Q: Here is the target, the probable acyl carrier protein IacP from Salmonella typhimurium: MNMDIEARVKKVITSCIAVDVDSINGQTHLVEDLYADSLDLIDIVFGLSEEFDISCNENDLPDMMTFADICRVVKKSLESRV

And here is the starting antibody Fv: VH: QVQLQESGPGLVKPSETLSLTCTVSGFSVRGGSWHWVRQAPGKGLEWLGVILGDIYVDYNTPFTSRLTISVDTSKNQFSLKLSSVTAADTAVYYCARNYDFALKHWGQGTLVTVSS VL: EIVLTQSPDFQSVTPKEKVTITCRASQSIDDFLHWYQQKPDQSPKLLIKHASESVSGIPSRFSGSGSGTDFTLTINSLEAEDAATYYCQQSWETPRTFGQGTKLEIK

Where do they meet?

A: On a mostly helical surface that includes the target's loop residues Pro62 and Asp63. All structures and binding effects here are computed, not measured. Numbering is sequential along each chain.

Heavy Ser33, Leu52, Tyr56 and Asn98 surround target Pro62, while heavy Asn98, heavy Phe101 and light Arg96 meet target Asp63. Heavy Phe101 also reaches target Arg72 and Val73, and the light loops gather around target Arg72 and Lys76. The first heavy loop lies against target His29, Val31 and Glu32.

Q: What happens with light W92D and light P95L together?

A: Predicted binding is stronger, and both are carried forward. Light Trp92 rests against target Lys76; aspartate forms a salt bridge instead and keeps the backbone hydrogen bond. Neither residue at light 95 makes a lasting contact. Elsewhere, light Asp31 pairs with target Arg72 and light Thr94 bonds to the backbone of target Asn59, while heavy Arg30 loses its bond to the backbone of target Ala36. Neither mutation can be credited alone.

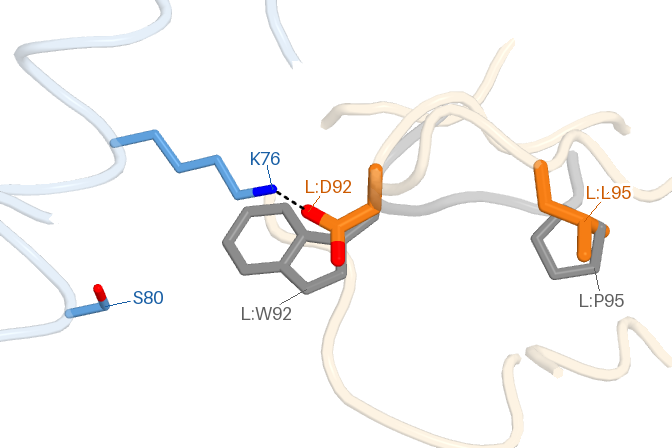
Light W92D and P95L, with old side chains in gray, new ones in orange, and target Lys76 and Ser80 in blue. Only one of the repeated predictions is pictured each time, with dashes for its possible hydrogen bonds; only those that persist from model to model count as bonds in the text.

Q: And light T94S?

A: It weakens predicted binding. Threonine's hydrogen bond to the backbone of target Asn59 gives way to a glancing contact, and light His50 and Asp92 lose hydrogen bonds too. Serine still has a hydroxyl, so threonine's methyl may help orient that group.

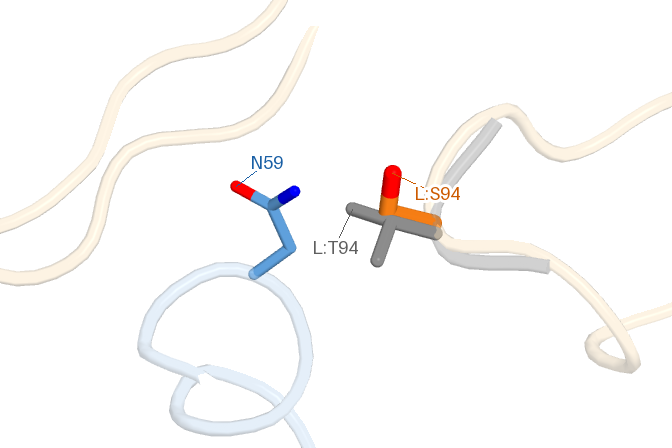
Light T94S beside target Asn59.

Q: What about heavy F101R with light H50L?

A: Predicted binding is far weaker. Heavy Phe101 lies against target Asp63, Arg72 and Val73, and light His50 hydrogen-bonds to that arginine. The mutant has no reliable placement. Putting a positive charge beside target Arg72 while removing a polar partner is a plausible cause.

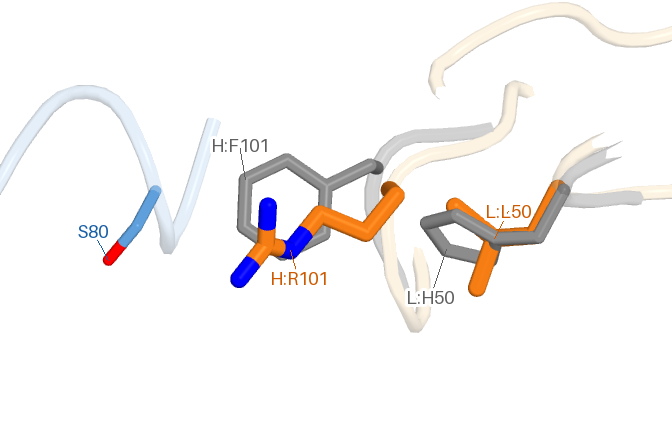
Heavy F101R and light H50L with target Ser80, the old binder laid onto the new pose.

Q: How does heavy K104S fare?

A: It strengthens predicted binding and joins the best design so far. Neither lysine nor serine touches the target consistently from this position in the third heavy loop, so the contacts do not explain the gain.

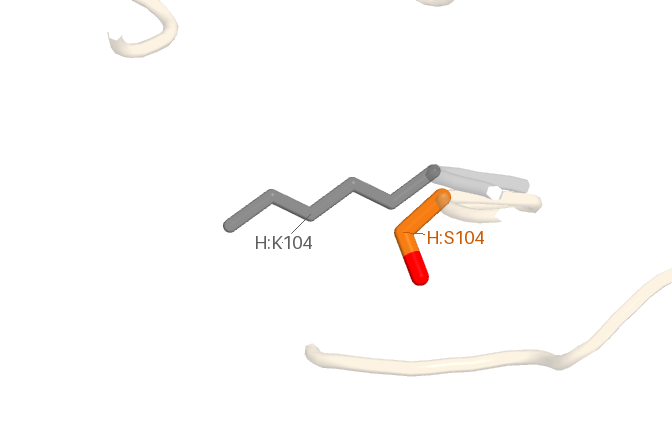
Heavy K104S, with no target residue close enough to draw.

Q: What do heavy S33E and light T94K do together?

A: They make predicted binding much weaker, leaving the pose uncertain. Heavy Ser33 and light Thr94 hydrogen-bond to the target backbone at Pro62 and Asn59, respectively. Long, charged replacements probably fit poorly so close to the backbone, though either could be responsible.

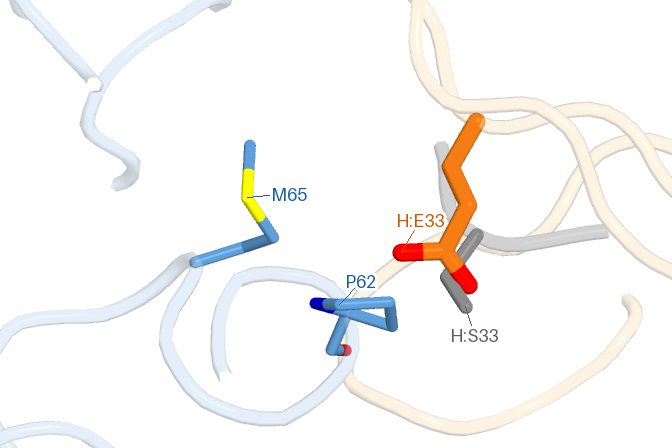
Heavy S33E near target Pro62 and Met65.

Q: And heavy S28K with heavy N98H?

A: This mutant is predicted to bind more weakly. Heavy Asn98 hydrogen-bonds to target Asp63 and the backbone of Pro62; histidine touches both but bonds only to Asp63. Heavy Lys28 settles against target Glu32, which serine only grazes, while heavy Phe27 loses contact with target His29 and Glu32. The cost could arise in either loop.

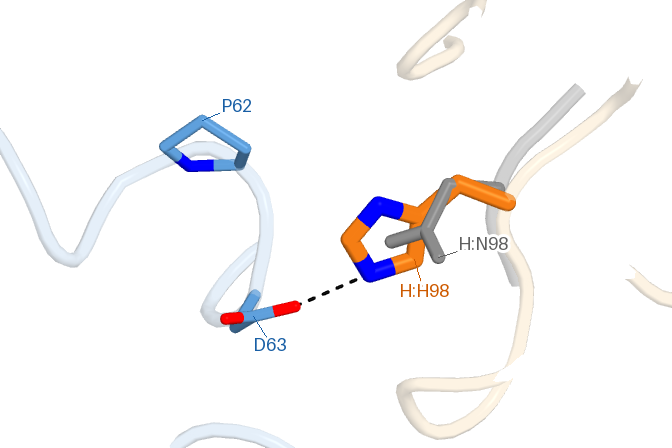
Heavy N98H with target Pro62 and Asp63.

Q: What comes of heavy L52Y plus heavy F101Y?

A: Far weaker predicted binding, with no dependable pose. Heavy Leu52 covers the nonpolar target residues Leu61, Pro62 and Met65, and heavy Phe101 sits among target Asp63, Asp69, Arg72 and Val73. Each tyrosine adds size and a hydroxyl, and this pair alone cannot show which matters.

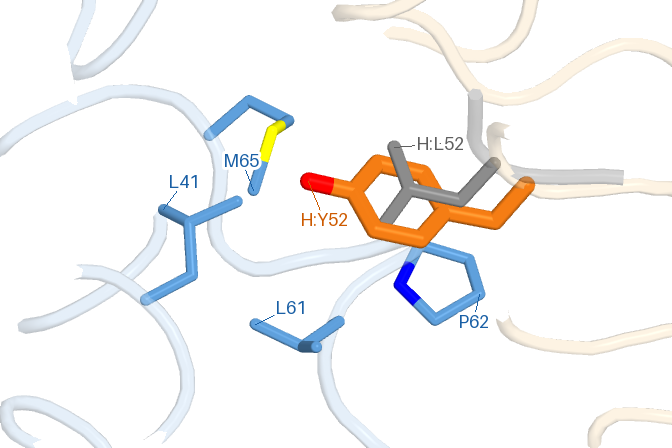
Heavy L52Y among target Leu41, Leu61, Pro62 and Met65.

Q: What about light F32Y?

A: Predicted binding becomes much weaker. The phenylalanine lies along target Arg72 and Lys76, whose long side chains offer a ring some surface to rest on. There may be no room for an added hydroxyl, but the mutant's placement is too uncertain to tell.

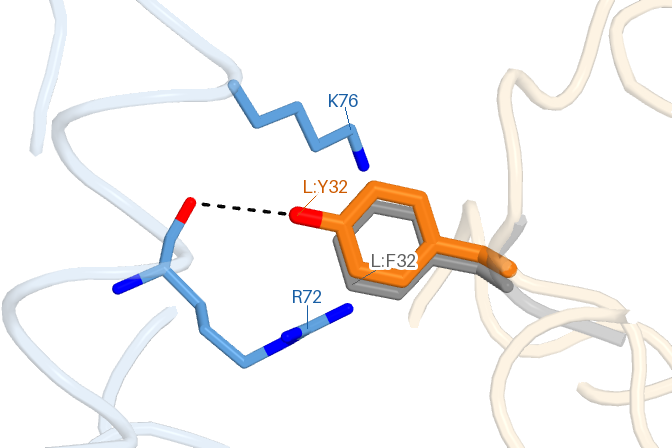
Light F32Y beside target Arg72 and Lys76.

Q: And heavy L52Y by itself?

A: Predicted binding is about the same, so leucine stays. Tyrosine keeps the contacts with target Leu61, Pro62 and Met65 and adds Leu41. Losses elsewhere may offset that: heavy Phe27 leaves target His29 and Glu32, and heavy Asp54 no longer bonds to target Ser38. This points to heavy F101Y, alone or in combination, as the trouble in the earlier pair.

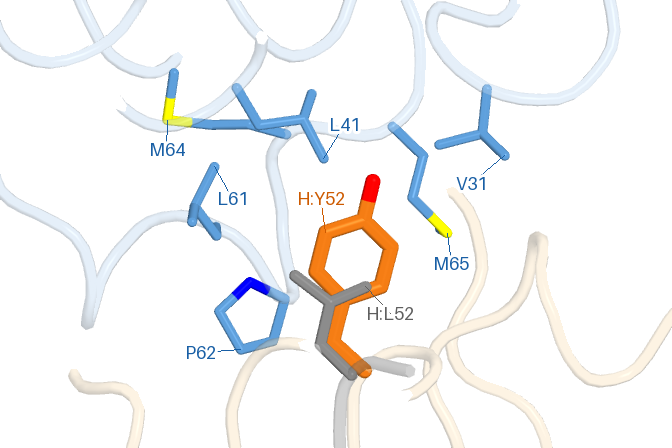
Heavy L52Y with target residues including Leu41, Leu61, Pro62 and Met65.

Q: How about heavy D100S with light D92W?

A: The pair gives stronger predicted binding, and both are kept. Heavy Asp100 sits near target Asp69, a like charge, whereas neutral serine just brushes it. Light 92 returns to tryptophan, trading the salt bridge with target Lys76 for packing while retaining the backbone hydrogen bond. Relief of repulsion is a reasonable explanation, but the tryptophan may contribute too.

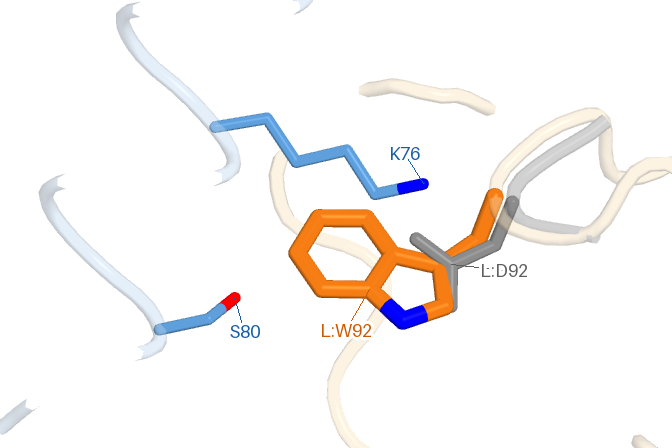
Light D92W near target Lys76 and Ser80.

Q: What follows from heavy V50Y and heavy D54F?

A: Binding is predicted to be far weaker, and the complex has no trustworthy arrangement. In the second heavy loop, Val50 skims target Pro62 and Asp54 hydrogen-bonds to target Ser38. Large rings could crowd this region, and phenylalanine's side chain cannot replace a hydrogen-bonding carboxylate.

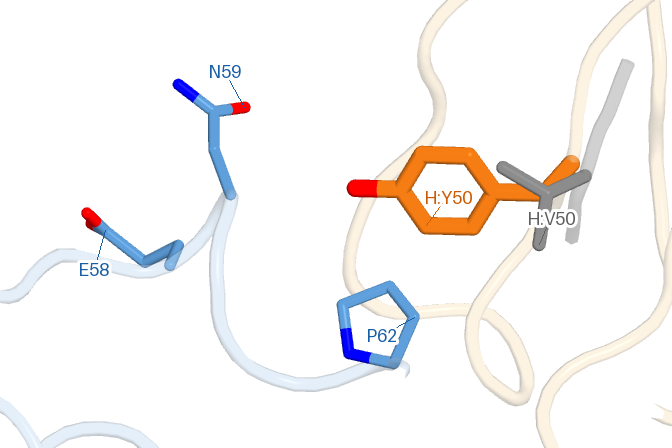
Heavy V50Y with target Glu58, Asn59 and Pro62.

Q: What does heavy G31A do?

A: It makes predicted binding slightly stronger and is carried forward. Alanine preserves glycine's backbone hydrogen bond to target His29 and adds contact with target Val31 and Glu32. Its methyl seems to fill a small gap.

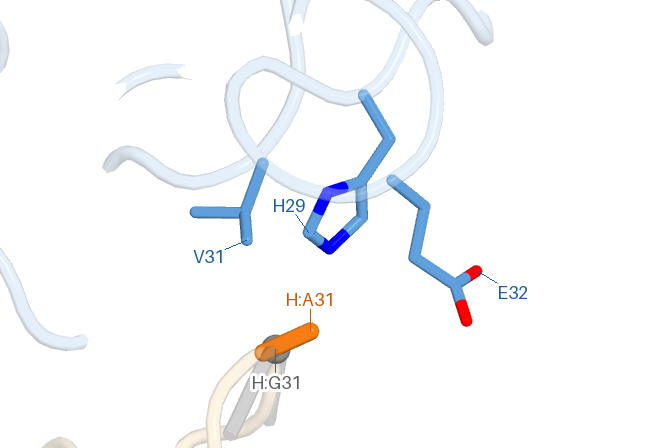
Heavy G31A beside target His29, Val31 and Glu32.

Q: And light D31S?

A: Predicted binding is weaker. The aspartate in this first light loop forms a salt bridge with target Arg72, while serine makes no persistent contact. Heavy Arg30 regains its bond to the backbone of target Ala36, apparently without making up for the lost charge pair.

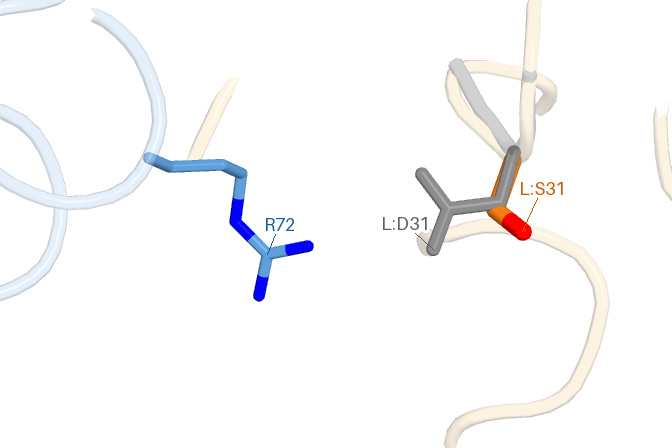
Light D31S with target Arg72.

Q: How does heavy N98L turn out?

A: Much weaker in predicted binding. Leucine touches target Asp63 but cannot make asparagine's hydrogen bonds to that residue and the Pro62 backbone. Heavy Asp54 also loses its bond to target Ser38. Since leucine and asparagine are similar in size, the polar amide is probably what matters.

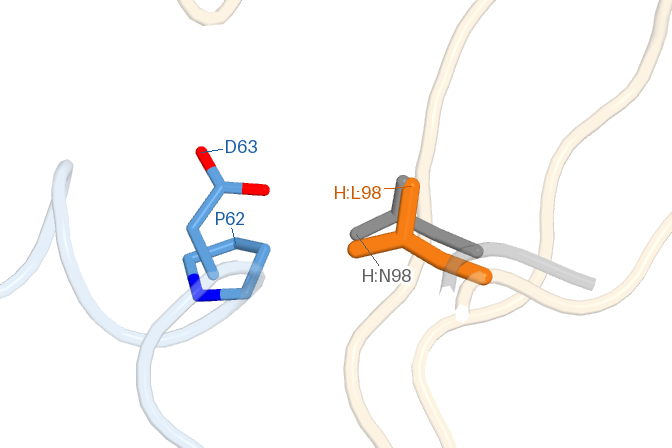
Heavy N98L beside target Pro62 and Asp63.

Q: What about heavy A31T?

A: Predicted binding is far weaker. Threonine still lies against target Val31 and Glu32 and even hydrogen-bonds to the latter, but the backbone bond to target His29 disappears. Glycine and alanine both keep that bond, suggesting that a branched side chain displaces the loop.

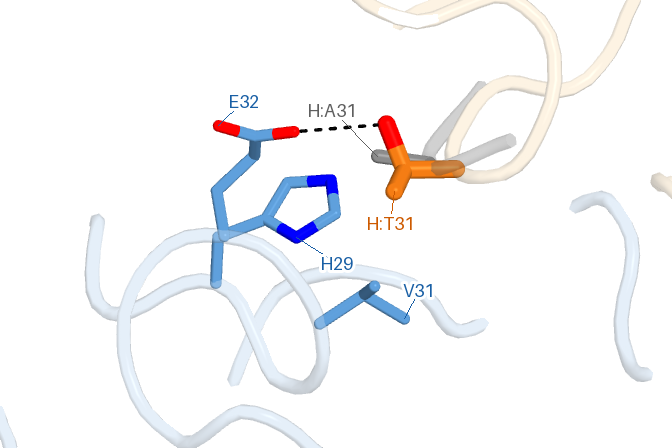
Heavy A31T with target His29, Val31 and Glu32.

Q: And heavy F101I together with light R96N?

A: They weaken predicted binding greatly, and no pose is convincing. Both original residues meet target Asp63, heavy Phe101 through packing and light Arg96 through a salt bridge. Losing the ring and the charge may leave it poorly matched, though their effects cannot be separated.

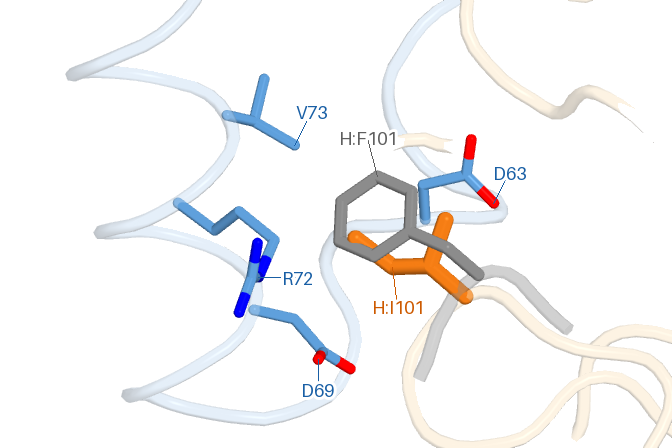
Heavy F101I among target Asp63, Asp69, Arg72 and Val73.

Q: What happens with heavy S33T and heavy F101S?

A: The prediction is for much weaker binding. Heavy Thr33 keeps serine's contacts with target Pro62, but heavy Ser101 only grazes target Asp63 and gives up the ring's contacts with Asp69, Arg72 and Val73. Hydrogen bonds from heavy Asp54 and light Thr94 also vanish. The missing ring is the likelier cause, although it is not isolated.

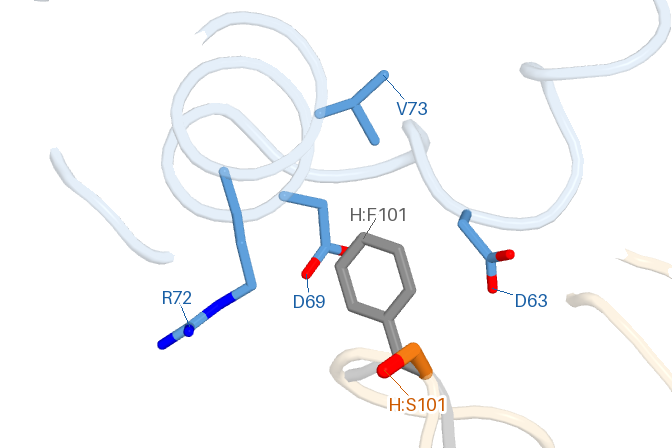
Heavy F101S with target Asp63, Asp69, Arg72 and Val73.

Q: And heavy S33T with heavy F101D?

A: Again predicted binding is far weaker, this time without a reliable pose. Aspartate would put a negative charge where the ring meets target Asp63 and Asp69, possibly adding repulsion to lost packing. Whether heavy Thr33 still holds target Pro62 is unclear.

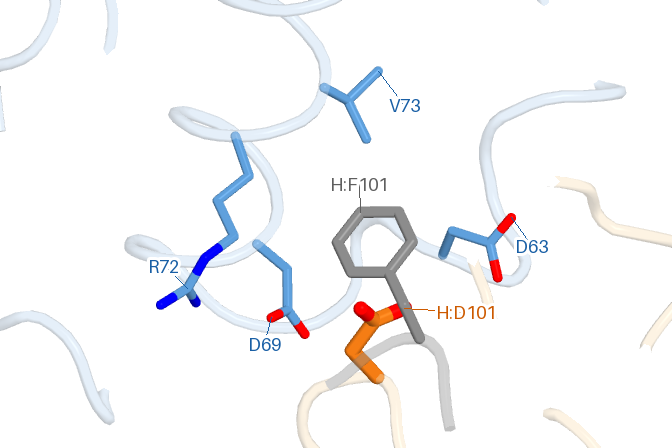
Heavy F101D near target Asp63, Asp69, Arg72 and Val73.

Q: What does heavy D58G do?

A: Predicted binding is slightly stronger, and the mutation is kept. Neither residue at this position in the second heavy loop has a stable target contact, and heavy Tyr56 loses its contact with target Glu58. The contacts leave the small gain unexplained.

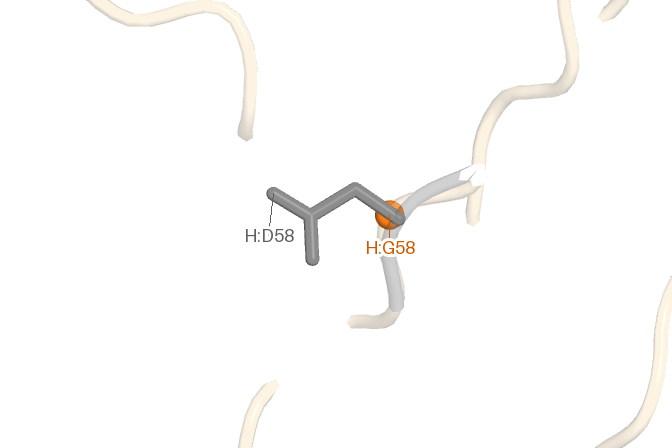
Heavy D58G, with no target residue near enough to show.

Q: Which design is best overall?

A: The one carrying heavy G31A, D58G, D100S and K104S, plus light P95L: VH: QVQLQESGPGLVKPSETLSLTCTVSGFSVRAGSWHWVRQAPGKGLEWLGVILGDIYVGYNTPFTSRLTISVDTSKNQFSLKLSSVTAADTAVYYCARNYSFALSHWGQGTLVTVSS VL: EIVLTQSPDFQSVTPKEKVTITCRASQSIDDFLHWYQQKPDQSPKLLIKHASESVSGIPSRFSGSGSGTDFTLTINSLEAEDAATYYCQQSWETLRTFGQGTKLEIK

Light 92 is back to its starting tryptophan. Predicted binding is far stronger than at the start, and the interface is modelled with confidence.

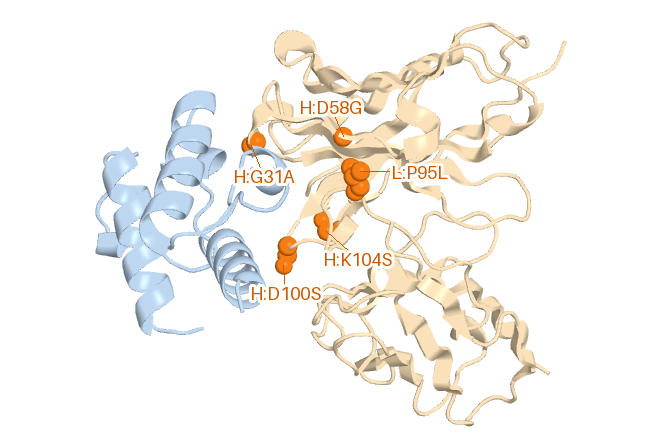
The final complex, with the target in pale blue, the binder in pale orange and side chains that differ from the start as orange spheres.

Q: So what does this target want from a binder?

A: The predictions favor compact polar partners for the target's Pro62 and Asp63 loop, namely heavy Ser33 and especially Asn98, with light Arg96 supplying a positive charge. Light 94 does better with threonine than serine against the backbone of target Asn59. Heavy 52 covers the neighboring nonpolar patch about equally well as leucine or tyrosine.

Around target Arg72, they favor phenylalanine at light 32 and a negative charge at light 31. Phenylalanine also appears important at heavy 101, where every mutant fares much worse, although each carries a second mutation. Neutral serine at heavy 100 seems to suit nearby target Asp69, with the same caveat. At heavy 31, alanine adds packing while preserving the backbone bond to target His29.

The changes to avoid are a branched residue at heavy 31, a nonpolar one at heavy 98, a ring hydroxyl at light 32 and probably heavy 101, and, more tentatively, bulky replacements for small hydrogen-bonding residues. Positions without steady contact deserve attention too, since serine at heavy 104 and, slightly, glycine at heavy 58 strengthen predicted binding.